The target is a viral protein containing a bacterial Ig-like domain: MSAIINHAVASGKVGRGQAIQVNGKFDGLAQPHLVTLSLDGKVVEQIYTDQQGYFKAELDSKGLSVGAHTVSYFLEENTEAGQEHTGDIKVRVTK

The starting binder is a nanobody: DVQLQASGGGSVQAGGSLRLSCVASQNILSKYLLGWYRQVPGSQRERVALISNLGIDYAGSVEGRFTISRDNAKNSIYLQMNNLKPEDSAVYYCRAINSRSYWGQGTQVTVSS

Modelled complex:
Amino acid sequence: MSAIINHAVASGKVGRGQAIQVNGKFDGLAQPHLVTLSLDGKVVEQIYTDQQGYFKAELDSKGLSVGAHTVSYFLEENTEAGQEHTGDIKVRVTK
Amino acid sequence: DVQLQASGGGSVQAGGSLRLSCVASQNILSKYLLGWYRQVPGSQRERVALISNLGIDYAGSVEGRFTISRDNAKNSIYLQMNNLKPEDSAVYYCRAINSRSYWGQGTQVTVSS
């Protein structure tokens, strides 16, 4: 069965220059997988989950405008099915 | 809205080389994760190589033999395939990834023993 990210959270609001905290878990994964994180469509981080499917990242908010932004994640399973898992998390940058 | 066109496939004897090219319709190389995948009939597509501003990753079966590269001025990525083996025969696809995934048309690679 496909893995599902059930516990992803990101900072809801951050001041410019503060890190956007991203935490998540892909249930059903029994080994590390590569997670690609994007801000507003630009890839900014690639990290592996741990053995239990958890991942954690801090994304730089410097250079982001005040207002709404989108953190996206992408993971492809290392199985023969090769299923993709994606999602978007809204973040707001304040002055 | 991203379009990708792959080319450079063909037939070659085992031990030979081929170079695949993929041209994107937009200037996306600085923003996207890009890569090459391959598929043998009856199987799922498998990852061959990935490239982004953050680095390069290869499947173990091709490491040391294949090289992914990019040319931002030509909005293109390449796959240099050396020391080709019959098991490398497949349809090769290029792909661009951000929050969504975009696929190019396939190009056939056939390696004769």
């Amino acid at each position: 069965m496909s893995a599902i990210i059930n516990h992803a959270v990101a900072s809801g609001k951050v001041g410019r220059g503060q890190a956007i905290q991203v935490n998540g878990k892909f249930d059903g994964l029994a080994q590390p997988h590569l997670v690609t994180l994007s801000l507003d469509g630009k890839v900014v981080e690639q990290i592996y989950t741990d053995q239990q499917g958890y991942f954690k990242a801090e994304l730089d908010s410097k250079g982001l405008s005040v207002g709404a932004h989108t953190v996206s994640y992408f993971l492809e399973e290392n199985t023969e099915a090769g299923q993709e898992h994606t999602g978007d998390i809204k973040v707001r940058v304040t002055k | 809205d991203v379009q990708l066109q792959a080319s450079g496939g063909g037939s070659v004897q085992a031990g030979g080389s081929l170079r695949l090219s993929c041209v994107a319709s937009q200037n996306i190389l600085s923003k996207y994760l890009l890569g090459w995948y391959r598929q043998v009939p009856g199987s799922q597509r498998e990852r061959v190589a990935l490239i982004s501003n953050l680095g390069i990753d290869y499947a173990g079966s091709v490491e040391g033999r294949f090289t992914i590269s990019r040319d931002n001025a030509k909005n293109s990525i390449y796959l240099q395939m050396n020391n080709l083996k019959p098991e490398d025969s497949a349809v090769y696809y290029c792909r661009a990834i951000n929050s969504r995934s975009y696929w190019g048309q396939g190009t056939q690679v056939t390696v004769s023993s």

The site is a face of target strands bearing Thr36, Val43 through Gln46 and Phe74, beside an acidic loop that includes Glu76 and Glu84. The nanobody meets it with all three CDRs and some framework. Numbering is sequential along each chain, with no antibody scheme.

Every structure and binding outcome here is computed, not measured. Each step alters the template, meaning the best design so far.

Do K31R and I97L together help or hurt? Prediction: They hurt badly. In the template, binder Lys31 lies against target Lys42 and shares a backbone hydrogen bond with Val43, while binder Ile97 rests on target Phe74. The variant has no reliable pose, and we cannot separate the two swaps.

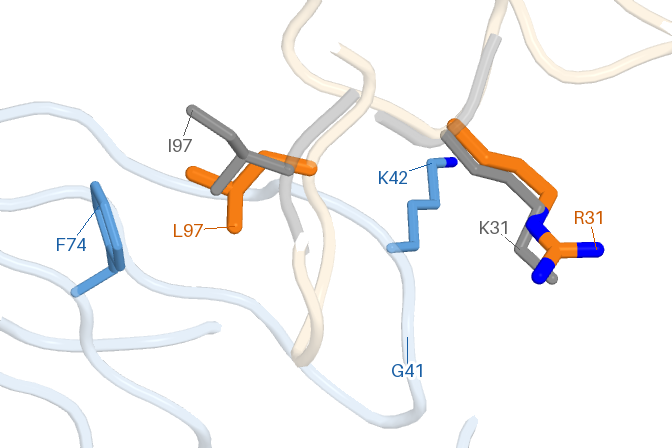
K31R and I97L near target Gly41, Lys42 and Phe74, with old side chains gray, new ones orange and target residues blue. Dashes in these pictures mark polar contacts in a single prediction; a bond that most other predictions lack is treated as absent in the text.

If G55A and D57H were the only differences from the template, would binding remain the same? Prediction: No, it would fall sharply. In CDR2, Gly55 makes no lasting contact and Asp57 only grazes target Tyr48, yet the variant docks uncertainly. The contacts don't explain this.

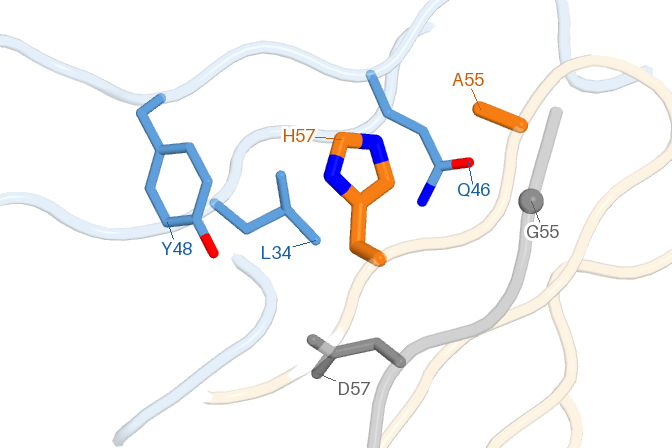
G55A and D57H near target Leu34, Gln46 and Tyr48.

Say we engineer L54I into the binder. Gain, loss, or no real change? Prediction: No real change. Binder Leu54 lies along target Val44, Glu45 and Gln46. Isoleucine, equally large and hydrophobic, covers the same stretch and adds Val43. We keep leucine.

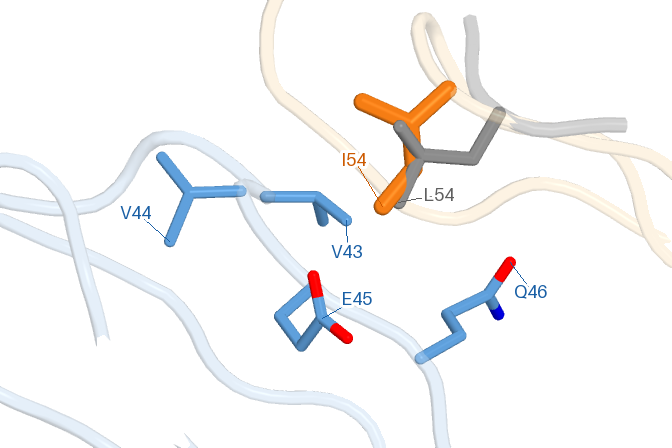
L54I beside target Val43 through Gln46.

Does L54Y help or hurt? Prediction: It hurts. Leucine's fit along that target strand gives way to an uncertain pose. Perhaps the spot cannot accommodate tyrosine's length and polar tip.

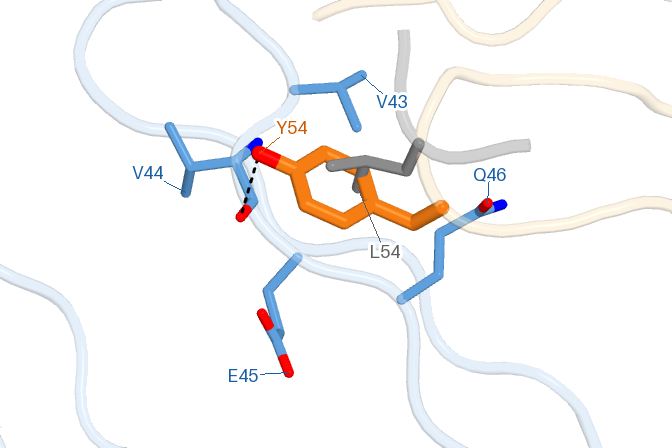
L54Y beside target Val43 through Gln46.

With L50M as the only difference, would binding stay the same? Prediction: No, it would increase. Binder Leu50 just brushes target Leu34, and methionine finds no steady partner. Elsewhere, hydrogen bonds to target Glu76 and Gln46 disappear, as does packing on Thr36, so the contacts offer no explanation. Met50 joins the template.

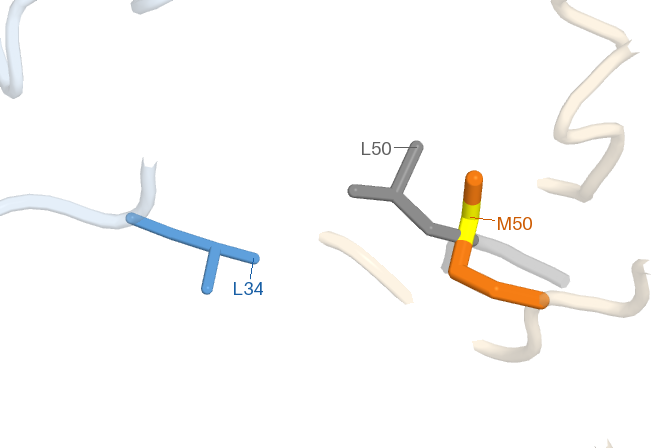
L50M near target Leu34.

Suppose we put I97W into CDR3. Gain, loss, or no real change? Prediction: A large gain. Isoleucine touches only target Phe74, whereas tryptophan spreads across Thr36, Ser38, Val43, Ser72, Tyr73, Phe74 and Thr86. The pose shifts, and binder Leu33 settles on target Thr36 and Phe74. The broad ring probably buries surface that isoleucine leaves open. We carry Trp97 forward.

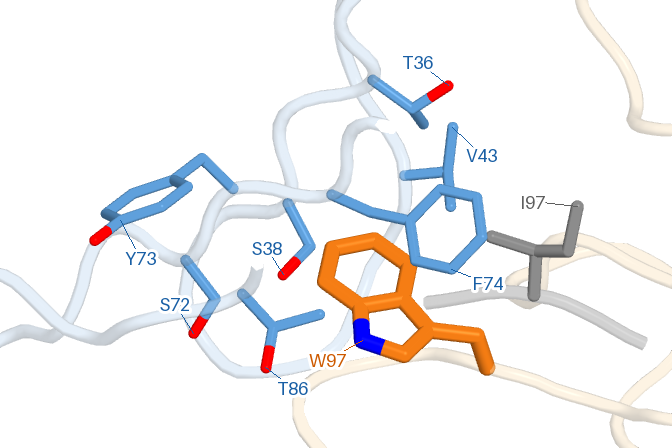
I97W among target Thr36, Ser38, Val43, Ser72, Tyr73, Phe74 and Thr86.

Does R95V help or hurt? Prediction: It hurts greatly. Binder Arg95 leans on target Phe74 and forms salt bridges with Glu76 and Glu84. With valine, no dependable pose emerges. Charge and reach vanish together here, and a short, branched side chain may simply fall short of Phe74.

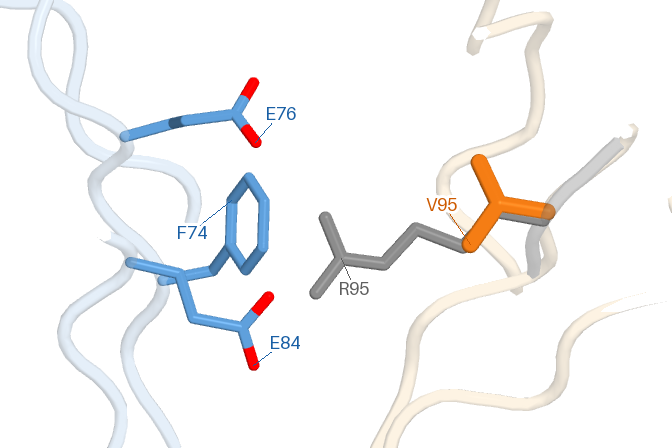
R95V, laid onto the template's pose, near target Phe74, Glu76 and Glu84.

If only Y32I differed, would binding hold steady? Prediction: No, it would decrease. Either side chain at this CDR1 position merely skims target Gly41 and Val43. However, binder Trp97 loses its contact with Val43, so tyrosine may support the interface indirectly.

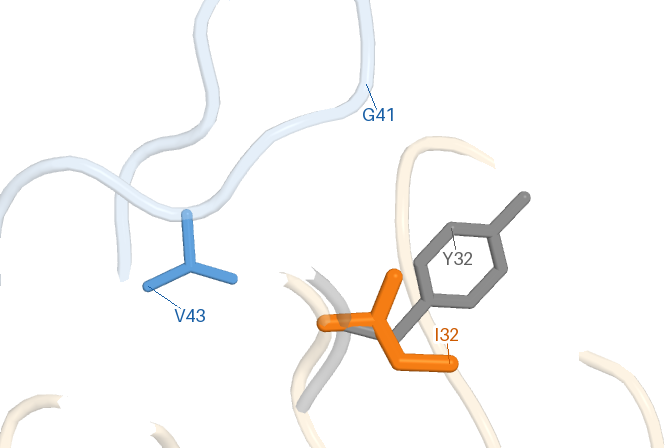
Y32I near target Gly41 and Val43.

Say we introduce N98R. Gain, loss, or no real change? Prediction: A large loss. Binder Asn98 sits against target Gly41, and its backbone hydrogen-bonds to Ser38. Arginine keeps both contacts and also hydrogen-bonds to the Gly41 backbone. The contacts don't account for the loss, though a bulky residue may be awkward at this turn.

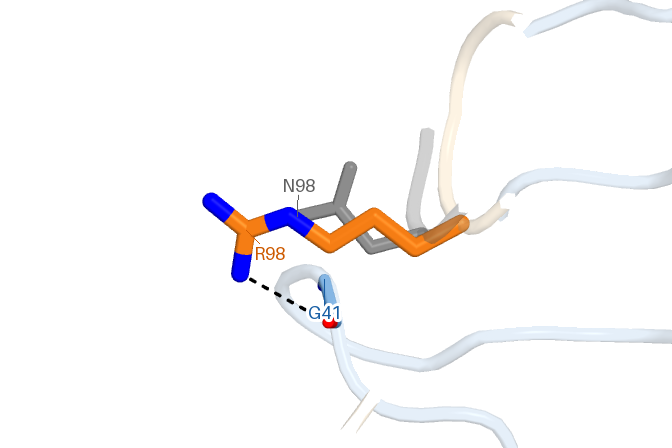
N98R beside target Gly41.

Do L33G and S52G together help or hurt? Prediction: They hurt severely. Binder Leu33 covers target Thr36 and Phe74, while Ser52 lightly touches Val43 and Gln46. Glycines remove both side chains and can loosen the loops, and the pose becomes unreliable. Either swap could be responsible.

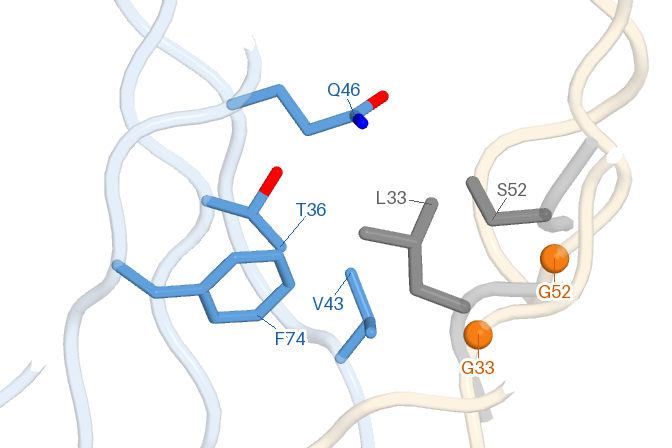
L33G and S52G near target Thr36, Val43, Gln46 and Phe74.

Were Y32G and R95H the only differences, would binding remain the same? Prediction: No, it would drop steeply. The binder gives up the Tyr32 ring near target Gly41 and Val43, along with Arg95's long reach to target Phe74, Glu76 and Glu84. No convincing pose remains, and the blame cannot be divided.

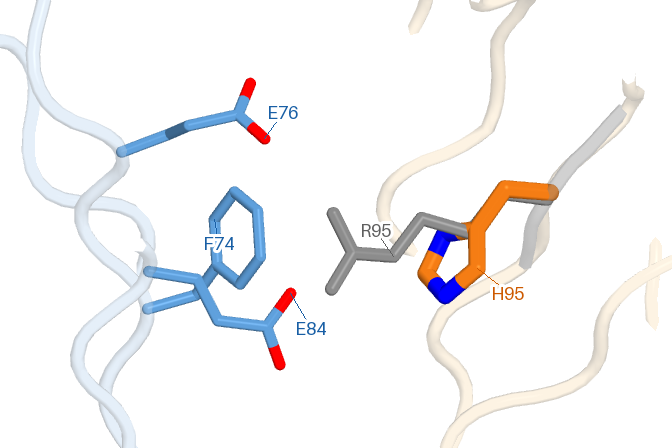
R95H, laid onto the template's pose, near target Phe74, Glu76 and Glu84.

Say we engineer in both L54F and R95L. Gain, loss, or no real change? Prediction: Gain. Binder Phe54 covers target Val43 through Gln46, as leucine does in the template. Binder Leu95 gives up both salt bridges but stays on target Phe74. In the framework, Tyr37 trades target Glu76 for Thr79, and Gln44 picks up target Asn78 and Glu80.

Neither swap can take sole credit, but the salt bridges are dispensable in this combination, which suggests that packing on Phe74 matters more than charge. Both swaps enter the template.

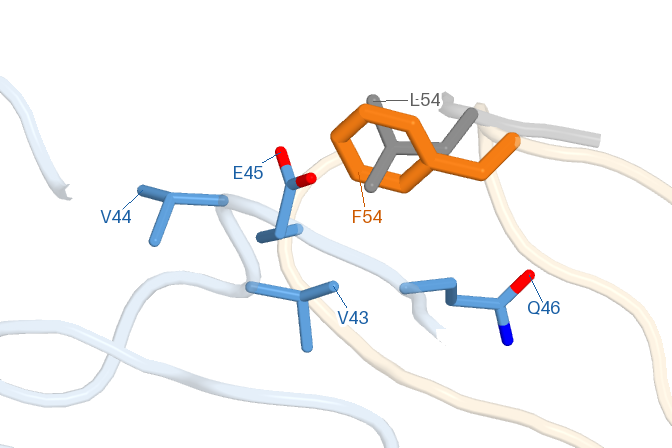
L54F beside target Val43 through Gln46.

Does L33F help or hurt? Prediction: It hurts a great deal. Binder Leu33 fits against target Thr36 and Phe74, but phenylalanine yields no trustworthy pose. A rigid ring may crowd a patch already shared with binder Trp97.

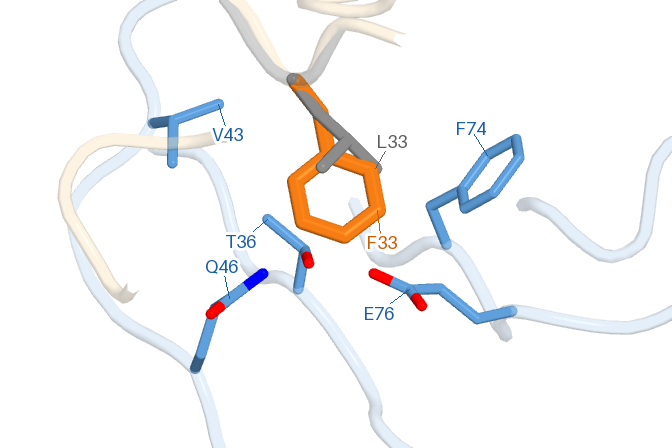
L33F, laid onto the template's pose, near target Thr36, Val43, Gln46, Phe74 and Glu76.

If W97I and N98R alone set a variant apart, would binding be unchanged? Prediction: No, it would be far weaker. The binder loses tryptophan's broad footprint and hydrogen bond to target Thr86, along with the asparagine against target Gly41. The docking turns uncertain. Both substitutes fare poorly in earlier single comparisons, so both plausibly contribute.

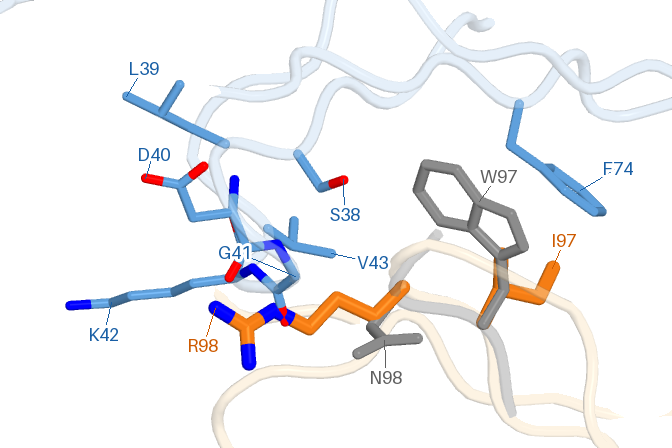
W97I and N98R, laid onto the template's pose, near target Ser38 through Val43 and Phe74.

Suppose we make N98Y. Gain, loss, or no real change? Prediction: A heavy loss. Binder Asn98 hydrogen-bonds to target Ser38 and the Gly41 backbone, while the tyrosine variant finds no secure pose. Taken with arginine, this suggests that the turn prefers a compact partner.

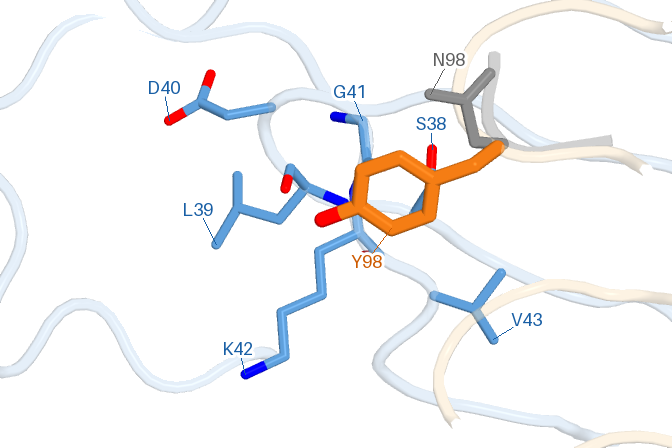
N98Y, laid onto the template's pose, near target Ser38 through Val43.

Does F54W help or hurt? Prediction: It hurts badly. Binder Phe54 lies along target Val43 through Gln46, but with tryptophan the pose is in doubt. As with tyrosine, the side chain probably outgrows the space.

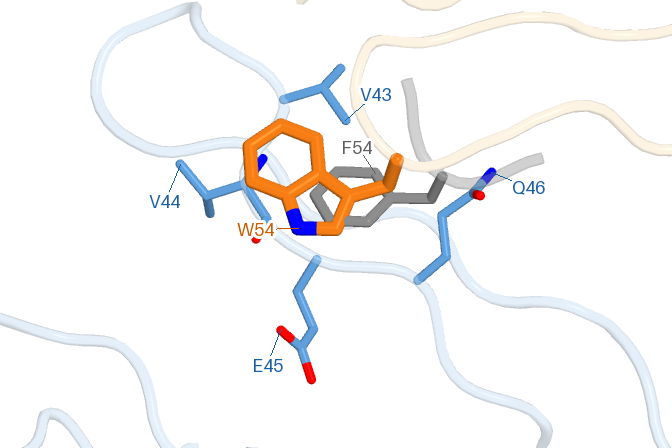
F54W beside target Val43 through Gln46.

The best design overall carries L50M, L54F, R95L and I97W, and is predicted to bind far better than the start, with a confidently modelled interface: DVQLQASGGGSVQAGGSLRLSCVASQNILSKYLLGWYRQVPGSQRERVAMISNFGIDYAGSVEGRFTISRDNAKNSIYLQMNNLKPEDSAVYYCLAWNSRSYWGQGTQVTVSS

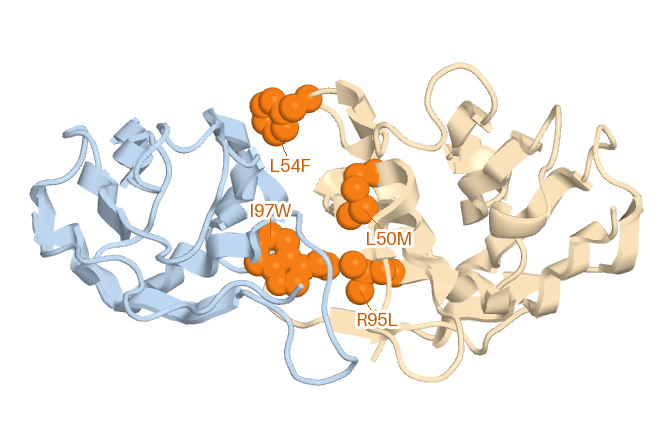
The whole final complex, with the target pale blue, the binder pale orange and the changed side chains as orange spheres.

So what does this target want? The predictions favor hydrophobic cover around its Phe74, supplied by the binder's broad Trp97, a medium-sized Leu33 and a side chain at 95 with enough reach, such as leucine. Along target Val43 through Gln46, they favor leucine, isoleucine or, at least alongside Leu95, phenylalanine at binder position 54.

They also favor keeping the binder's compact Asn98 at target Gly41, its Tyr32, and its Met50, which ends up against target Glu76. Binder Lys31 holds a backbone hydrogen bond to target Val43, while the framework meets the target's acidic loop. The swaps to avoid, on these predictions, are phenylalanine at 33, tyrosine or tryptophan at 54, valine at 95, and bulky residues at 98.